# Editing a minibinder against a bacterial molybdenum cofactor biosynthesis protein

The target was a bacterial molybdenum cofactor biosynthesis protein.

Target sequence: MQKIKQTIVVEWKHLDKDGTTCDRCAETGNEIRRTLSVLQQECGPKGVEIVLMETLLSANNIGDSNLILINGKPLAELLPNAVSAENSCCSCSDLIGKETCCRTIVRFGMTHEAVPAHFIREAICGVARCC

Starting binder: GERAVRIGSVELIRREEGGRTTIELRFYNPEEEEGDEEPELTEVGAFAYDDEESRREAMKQIYKLLDRKSLLLSFKDFQAILEALERFLNQ

Co-folded model of the target and the binder:
Amino acid sequence: MQKIKQTIVVEWKHLDKDGTTCDRCAETGNEIRRTLSVLQQECGPKGVEIVLMETLLSANNIGDSNLILINGKPLAELLPNAVSAENSCCSCSDLIGKETCCRTIVRFGMTHEAVPAHFIREAICGVARCC
Amino acid sequence: GERAVRIGSVELIRREEGGRTTIELRFYNPEEEEGDEEPELTEVGAFAYDDEESRREAMKQIYKLLDRKSLLLSFKDFQAILEALERFLNQ
């Protein structure tokens, strides 16, 4: 039986409106699931447990939609040359009936609305050292 | 001119001709190398630019392709590929 030496909690905050989220959040969710599936296979034998925690947001908390935290620390803080930002999100605005913004990550001068899988892997591998 | 680097199952090639730069990424199948056969080429992406606007568009497309392939590559190889690409793009 492999003892757990470290637990990595990946929290993903996203808008939920009647079981639906915005396009960028949906794509980010797909990237998270792809990444965690691979990393659990790679890191599990090394005693590292990776747990996904989805935090469903209402319209009142939309400003945090598409935010990822690794053990409580925003993903952008774990990545070189990355900052958390936001821009207009048409699919979110359509869901809640008013203009709104959702989280983005700007890295090396490029804006990422959906969070790429390799950002997620880089951040986790930097914390967990199991890659 | 032409510069190339191979990292794991990925080859990056930078070509410059007449003020136009082309970045080519070649993806090979790592699990088909039995004996002395060359690995099978599974995908090629080529992206050209000749000004800053087209360079930024090329960069977006290159990074999108790399991200789609990222989980098929070891973390170490992927990080090395990103470092090599940065050098090619900042020539």
């Amino acid at each position: 039986m492999q003892k757990i030496k470290q637990t990595i909690v990946v929290e993903w905050k996203h808008l939920d409106k009647d079981g639906t989220t915005c396009d960028r959040c949906a794509e980010t969710g797909n990237e998270i699931r792809r990444t965690l599936s691979v990393l659990q296979q790679e890191c599990g034998p090394k005693g590292v447990e990776i747990v996904l925690m989805e935090t469903l947001l209402s319209a009142n908390n939309i400003g945090d939609s598409n935010l990822i935290l690794i053990n409580g620390k925003p993903l952008a803080e774990l990545l070189p040359n990355a900052v958390s930002a936001e821009n207009s999100c048409c699919s979110c605005s359509d869901l809640i009936g008013k203009e709104t913004c959702c989280r983005t990550i700007v890295r090396f001068g490029m804006t990422h609305e959906a969070v790429p899988a390799h950002f997620i892997r880089e951040a986790i591998c930097g914390v967990a050292r199991c890659c | 001119g032409e510069r190339a680097v191979r990292i794991g199952s990925v080859e990056l090639i930078r070509r410059e001709e007449g003020g136009r730069t082309t970045i080519e990424l070649r993806f090979y199948n790592p699990e088909e190398e039995e004996g002395d056969e060359e690995p099978e080429l599974t995908e090629v992406g080529a992206f050209a630019y000749d000004d800053e606007e087209s360079r930024r568009e090329a960069m977006k497309q290159i990074y999108k392709l790399l991200d789609r392939k990222s989980l098929l590559l070891s973390f170490k190889d992927f990080q090395a590929i990103l470092e090599a690409l940065e050098r090619f793009l900042n020539q």

Every structure and binding outcome described here came from computation, and none was measured experimentally.

## Arginine 68 to lysine, lysine 69 to tyrosine, leucine 73 to isoleucine

On the binder's first helix, Arg68 grazed target Arg34 and Lys69 made no lasting contact. In the following loop, the Leu73 backbone hydrogen-bonded to target Arg121.

This mutant was predicted to boost binding and became the baseline, the design on which further edits were made. Lys68 and Ile73 kept the old contacts and Tyr69 added none, so the contacts did not explain the gain.

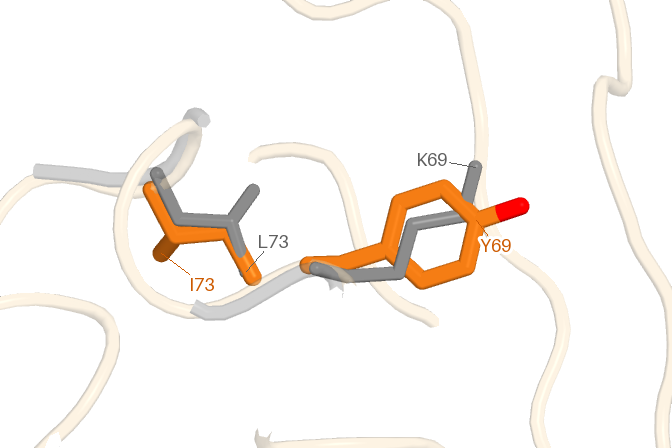
Leucine 73 to isoleucine and lysine 69 to tyrosine, with old side chains gray and new ones orange; target residues, blue in other close-ups, were too distant to draw. In every panel, a dashed line is a polar contact in that particular model; a bond that most other predictions lack is treated as absent in the text.

## Leucine 71 to glutamine, leucine 82 to tyrosine

Binder Leu71, on the first helix, nestled among target Arg34, Thr35, Val38, Ala117 and Arg121. Leu82, on the second helix, brushed target His118.

The pair was predicted to diminish binding sharply and was dropped. The binder docked differently, with neither new residue in steady contact. A polar amide probably suited the largely nonpolar surface around position 71 poorly, although the tyrosine may have contributed.

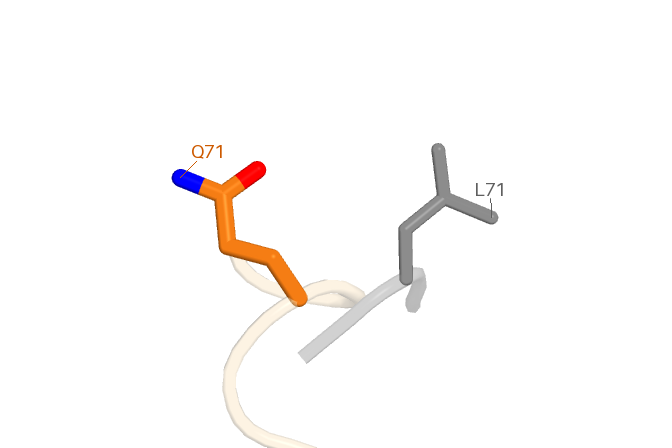
Leucine 71 to glutamine, with the old binder overlaid on the new pose and no target residue near enough to draw.

## Arginine 6 to alanine, methionine 59 to glutamate, aspartate 67 to asparagine, serine 74 to proline

Binder Asp67, on the first helix, formed a salt bridge with target Arg34, close to the like-charged Glu31. It also lay against target Pro116 and His118 and hydrogen-bonded to the His118 side chain and the backbone of Ala117 and His118. Binder Met59 rested on target Met110, loop residue Ser74 skimmed target Arg121, and Arg6, on the first strand, had no steady partner.

Predicted binding was about unchanged, and the baseline stayed. However, the binder sat differently, and none of the new residues held a contact. The tie therefore did not show that asparagine could do aspartate's job.

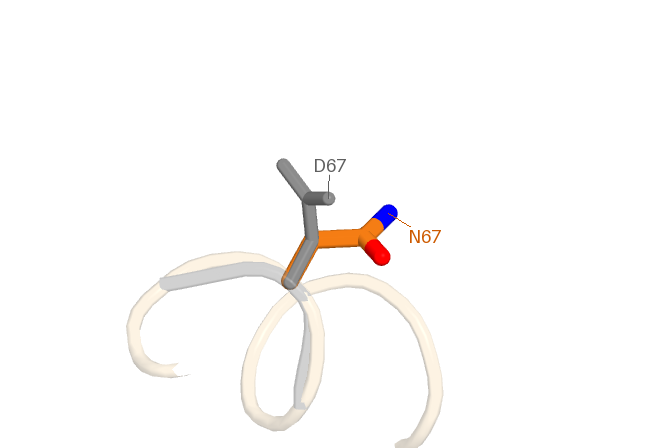
Aspartate 67 to asparagine, with the old binder overlaid on the new pose and no target residue in range.

## Lysine 60 to tyrosine, tyrosine 63 to histidine, phenylalanine 75 to asparagine

Binder Lys60 and Tyr63, on the first helix, leaned on target Met110. Phe75, on the second, covered target Arg121, Glu122, Cys125 and Cys131.

These edits were predicted to diminish binding and were not kept. His63 still met target Met110, but Tyr60 hardly reached it, and Asn75 retained only target Arg121. Binder Ser70 gained contact with target His118, while Asp67 lost its bond to that side chain and Leu71 left target Thr35. Losing the ring over the target's cysteines was a likely cause.

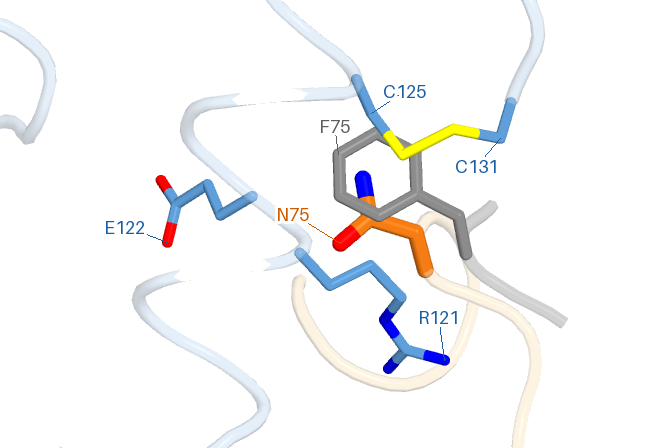
Phenylalanine 75 to asparagine, beside target Arg121, Glu122, Cys125 and Cys131.

## Aspartate 67 to serine, glutamine 79 to threonine

Binder Asp67 linked target Arg34, Ala117 and His118, while Gln79, on the second helix, just reached target Glu122.

The prediction was diminished binding, so the baseline stood. Ser67 kept only the hydrogen bond to the target's His118 side chain, Thr79 had no steady contact, and binder Ser70 settled against that histidine. Short, neutral serine apparently could not replace the salt bridge and backbone bonds.

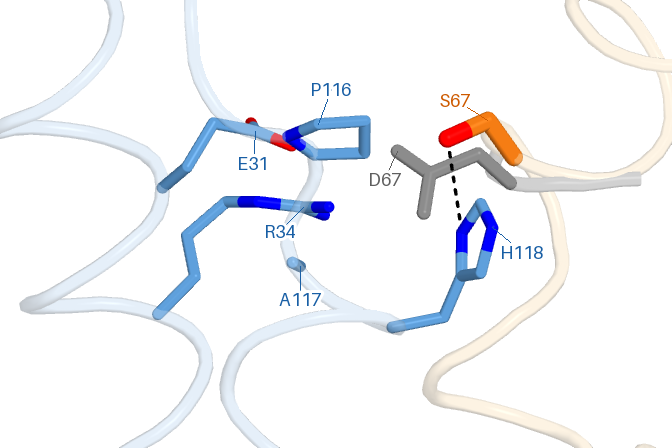
Aspartate 67 to serine, with target Glu31, Arg34, Pro116, Ala117 and His118.

## Methionine 59 to lysine, tyrosine 63 to tryptophan, serine 70 to tyrosine

Binder Met59 and Tyr63 both touched target Met110. Farther along the first helix, the Ser70 backbone hydrogen-bonded to target Arg121.

This mutant was predicted to diminish binding greatly and was discarded. It could not be placed reliably on the target. Two bulkier side chains may have crowded the interface, or lysine's charge may have suited the target's methionine poorly.

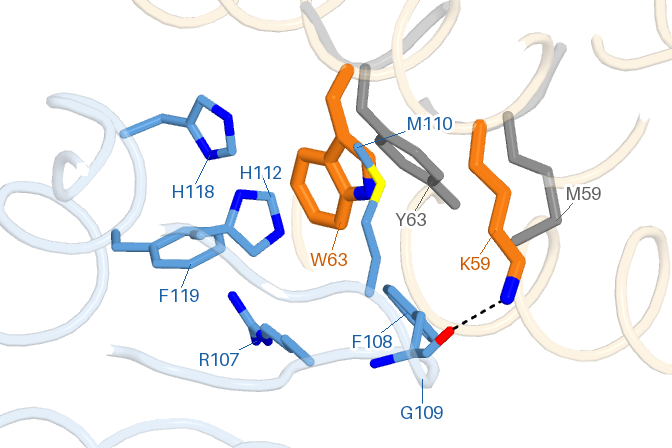
Tyrosine 63 to tryptophan and methionine 59 to lysine, near target residues including Phe108, Met110 and His118.

## Serine 70 to glycine, leucine 71 to valine, serine 74 to aspartate, glutamate 86 to aspartate

Binder Ser70 and Ser74 bordered target Arg121, and Leu71 filled the patch around target Val38. Glu86, on the second helix, had no stable contact.

Together the edits were predicted to diminish binding severely, and none was retained. The docking was uncertain. Glycine and valine both favor helices less than the residues they replaced, so the first helix may have loosened.

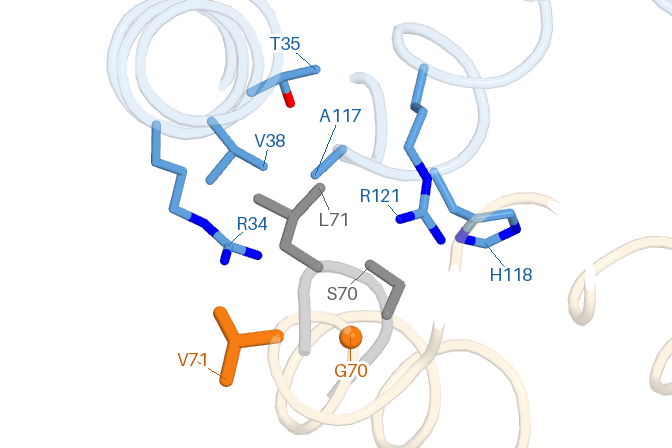
Leucine 71 to valine and serine 70 to glycine, overlaid on the baseline pose near target Arg34, Val38, Ala117 and Arg121.

## Serine 70 to tyrosine, phenylalanine 75 to tyrosine, glutamine 79 to methionine, glutamate 86 to isoleucine

Binder Ser70 bonded to target Arg121, Phe75 covered the target's Cys125 and Cys131, Gln79 grazed target Glu122, and Glu86 was free.

Binding was predicted to diminish steeply, leaving the baseline in place. No dependable arrangement emerged. This was the second such result with tyrosine at binder position 70, which cast suspicion on that edit without isolating it.

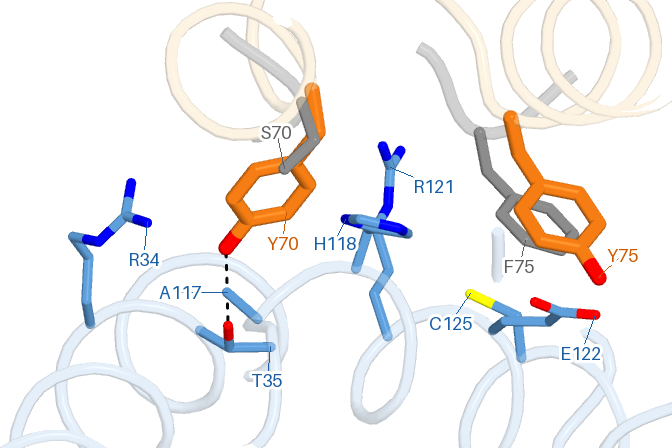
Serine 70 to tyrosine and phenylalanine 75 to tyrosine, near target Arg34, His118, Arg121 and Cys125.

## Lysine 60 to arginine, aspartate 67 to leucine, leucine 82 to proline

Binder Lys60 touched target Met110, Asp67 held its polar network, and Leu82 brushed target His118.

The mutant was predicted to diminish binding heavily and was set aside. Its position on the target was unresolved. Leucine could offer no side-chain hydrogen bonds, and proline may have distorted the second helix.

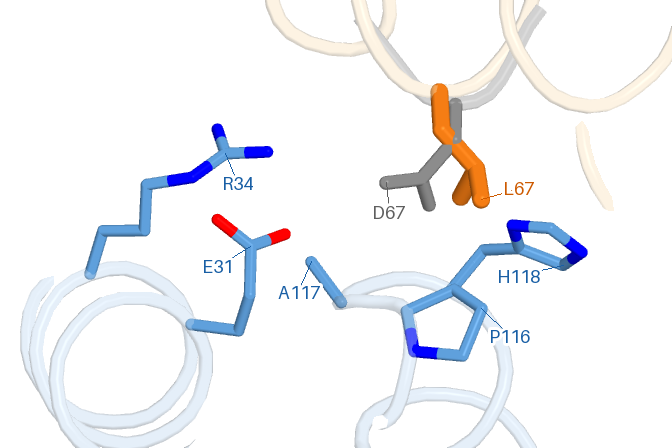
Aspartate 67 to leucine, overlaid on the baseline pose near target Arg34, Ala117 and His118.

## Aspartate 67 to asparagine, serine 70 to phenylalanine, glutamate 86 to serine

Binder Asp67 paired with target Arg34, Ser70 bonded to target Arg121, and Glu86 lacked a partner.

Little change in binding was predicted, and the edits were not adopted. As in the earlier Asn67 mutant, the binder shifted to a different pose, with no edited residue steadily engaged. These contacts gave no reason for the tie.

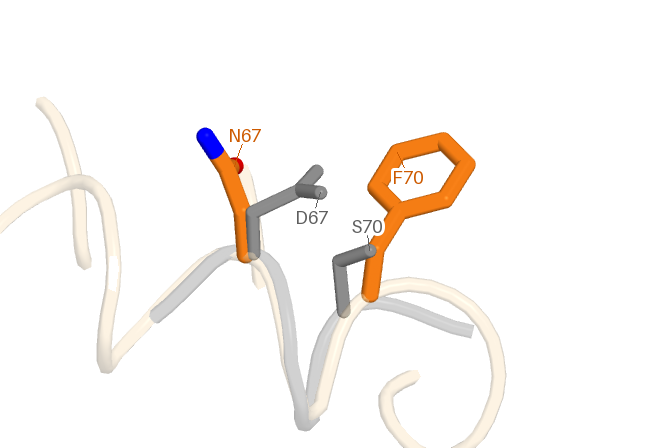
Aspartate 67 to asparagine and serine 70 to phenylalanine, with the old binder overlaid on the new pose and no target residue nearby.

## Aspartate 67 to glutamate, lysine 68 to serine

Binder Asp67 bonded to the target backbone at Ala117 and His118 and bridged to target Arg34, which neighboring Lys68 only grazed.

Although it preserved the acid, this mutant was predicted to diminish binding greatly and was dropped. No reliable complex was modelled. Glutamate's extra carbon may have pushed the carboxylate out of bonding position, though losing Lys68 could also have mattered.

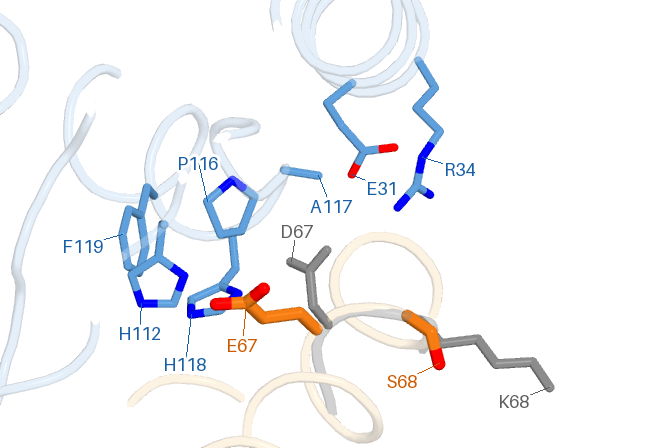
Aspartate 67 to glutamate and lysine 68 to serine, overlaid on the baseline pose near target Glu31, Arg34 and His118.

## Lysine 60 to asparagine, aspartate 67 to tyrosine, lysine 68 to aspartate

Binder Lys60 lay on target Met110, while Asp67 and, more loosely, Lys68 met target Arg34.

These edits were also predicted to diminish binding sharply and were abandoned. The binder had no trustworthy placement. Tyrosine was probably too large for the aspartate site, and an acid one position along apparently did not compensate.

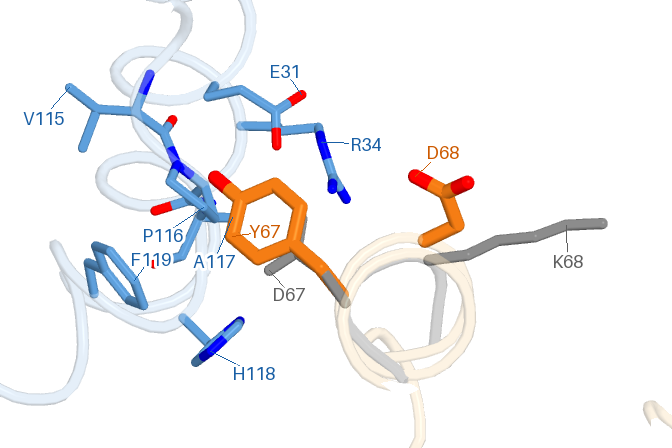
Aspartate 67 to tyrosine and lysine 68 to aspartate, overlaid on the baseline pose near target Glu31, Arg34 and Pro116.

## Isoleucine 73 to tryptophan, serine 74 to alanine, glutamate 86 to tyrosine

In the binder's loop, Ile73 bonded through its backbone to target Arg121, which Ser74 touched lightly. Binder Glu86 remained unengaged.

Strongly diminished binding was predicted, and the baseline held. The docking was too uncertain to read, but a bulky tryptophan may have reshaped the loop that presented the backbone bond.

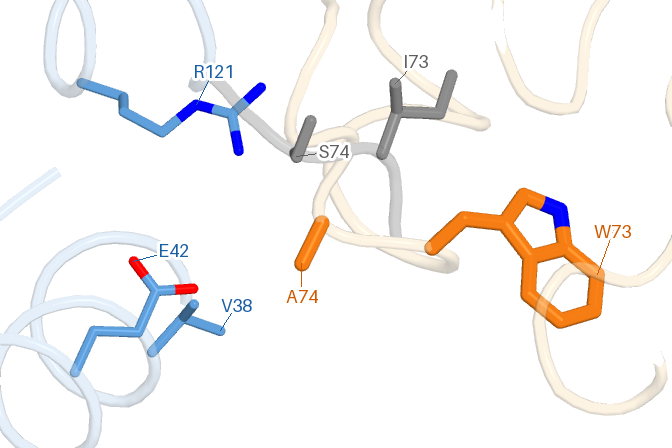
Isoleucine 73 to tryptophan and serine 74 to alanine, overlaid on the baseline pose near target Val38, Glu42 and Arg121.

## Glutamine 79 to methionine, glutamate 86 to phenylalanine

On the binder's second helix, Gln79 made glancing contact with target Glu122, and Glu86 made none that lasted.

The two edits were predicted to diminish binding by a wide margin and were discarded. No convincing pose was found, and the sparse original contacts did not account for so large a loss.

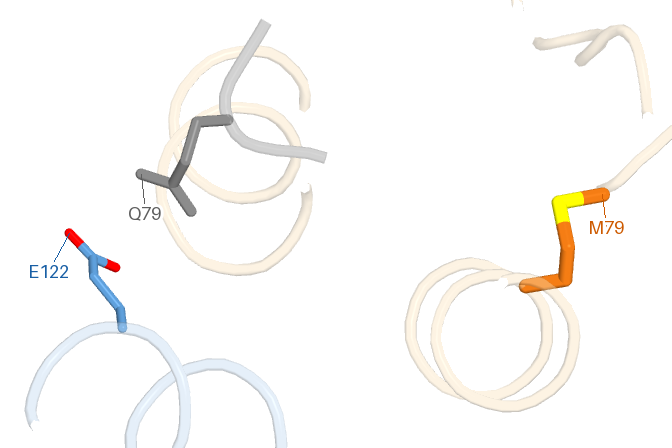
Glutamine 79 to methionine, overlaid on the baseline pose beside target Glu122.

## Methionine 59 to glutamine, serine 70 to asparagine, phenylalanine 78 to leucine

Binder Met59 rested on target Met110, Ser70 bonded to target Arg121, and Phe78, on the second helix, pressed against target His118.

This combination was predicted to diminish binding severely and went no further. Its placement was unreliable. Weaker packing at binder positions 59 and 78 was a plausible cause, but Asn70 could not be excluded.

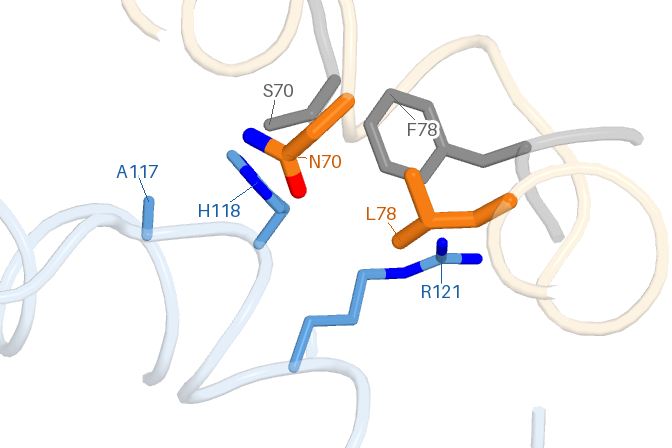
Serine 70 to asparagine and phenylalanine 78 to leucine, with target Ala117, His118 and Arg121.

## Valine 44 to alanine, serine 74 to proline

Binder Val44, on the fourth strand, had no steady target contact, and Ser74 skimmed target Arg121 from the loop.

The pair was predicted to boost binding, and both edits entered the baseline. Neither new residue added a contact, but binder Asp67 gained a backbone hydrogen bond to target Arg34, while Lys60 eased away from target Met110. Proline may have stiffened the loop in a useful shape, although its effect was not separated from that of Ala44.

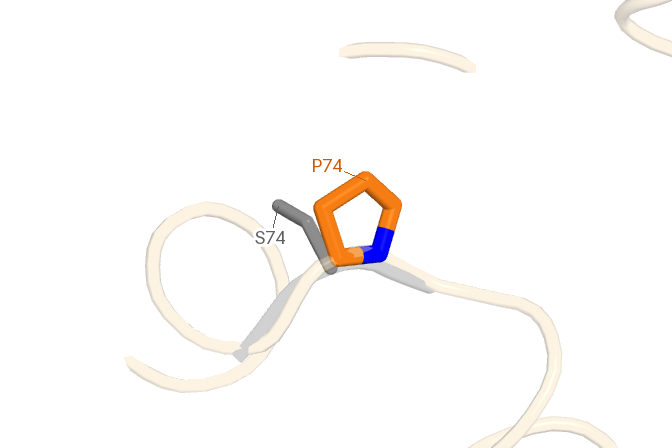
Serine 74 to proline, with no target residue close enough to draw.

## Phenylalanine 75 to tyrosine, glutamate 83 to alanine, glutamate 86 to leucine

Binder Phe75 lay across target Arg121, Glu122, Cys125 and Cys131. Farther along the second helix, Glu83 and Glu86 had no steady partners.

The mutant was predicted to leave binding much as it was, so the baseline remained. Tyr75 preserved the ring's contacts, Leu86 reached target Phe108, and binder Gln79 settled onto target Glu122. Added contacts alone were evidently no guarantee of a gain.

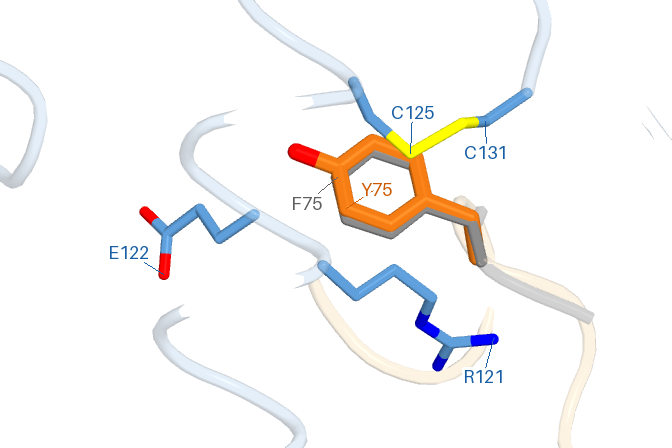
Phenylalanine 75 to tyrosine, against target Arg121, Glu122, Cys125 and Cys131.

## Lysine 60 to glutamate, tyrosine 63 to phenylalanine, phenylalanine 75 to tyrosine, glutamate 86 to leucine

Binder Tyr63 rested on target Met110, which Lys60 now only brushed. Phe75 covered the target's cysteine patch, and Glu86 was free.

This set was predicted to boost binding and became the baseline. Phe63 touched both Met110 and Phe108 of the target, and binder Leu82 and Leu86 joined it on Phe108. Glu60 and Tyr75 kept their predecessors' contacts, while Asp67 lost its bond to the target's His118 side chain.

Because Tyr75 and Leu86 had also appeared in the preceding tie, the difference lay with Glu60, Phe63 or the retained Glu83. A hydrophobic cluster closing around target Phe108 was a likely explanation.

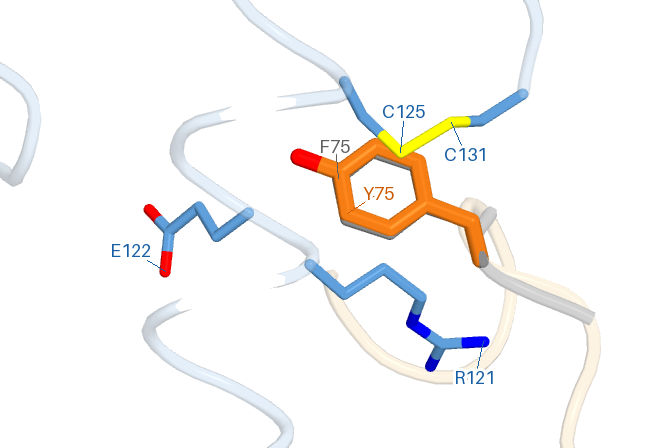
Phenylalanine 75 to tyrosine in this mutant, with target Arg121, Glu122, Cys125 and Cys131.

## Arginine 3 to glutamate, arginine 87 to glutamate

Neither binder Arg3, on the first strand, nor Arg87, on the second helix, touched the target steadily.

Predicted binding hardly moved, and the edits were left out. The glutamates found no partners either, suggesting that charge mattered little at these positions.

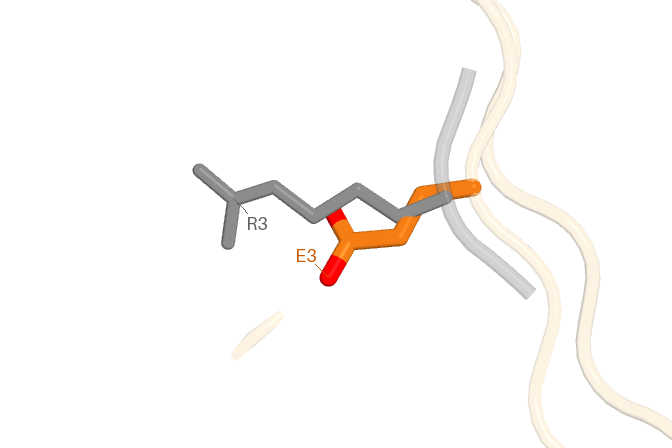
Arginine 3 to glutamate, with no target residue within drawing range.

## The final design and what the target favored

The best design was the baseline established by the mutant containing Phe63, and it was predicted to bind far better than the start. It carried Ala44, Glu60, Phe63, Lys68, Tyr69, Ile73, Pro74, Tyr75 and Leu86.

Final binder: GERAVRIGSVELIRREEGGRTTIELRFYNPEEEEGDEEPELTEAGAFAYDDEESRREAMEQIFKLLDKYSLLIPYKDFQAILEALLRFLNQ

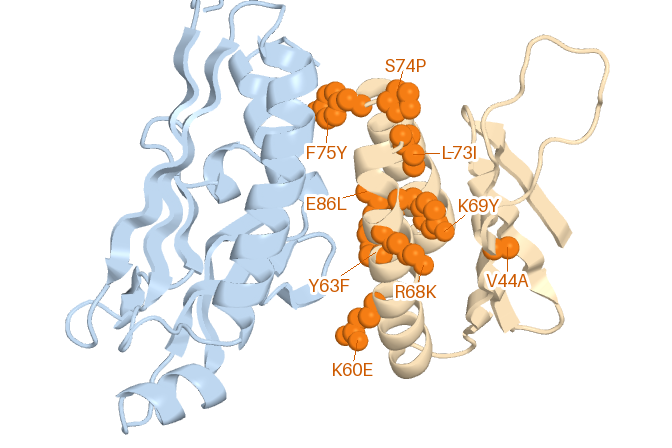
The final complex, with the target pale blue, the binder pale orange and side chains that differed from the start as orange spheres.

On the binder's first helix, the predictions favored aspartate at 67, facing target Arg34 and the backbone of Ala117 and His118, and leucine at 71, against the patch around target Val38. Binder Ser70 and Ile73 held target Arg121 through their backbones, with proline accepted at 74.

The predictions also favored broad, mostly nonpolar packing. Phenylalanine or tyrosine at binder position 75 covered target Cys125 and Cys131, Phe78 met target His118, and Gln79 lay against target Glu122. Binder Met59, Phe63, Leu82 and Leu86 together covered target Met110 and Phe108.

The changes to avoid, though all were tested alongside other edits, were replacing binder Asp67, Ser70 or Leu71, removing the ring at 75, and putting tryptophan at 63 or 73 or an aromatic residue at 86. Each came with diminished predicted binding or a different pose.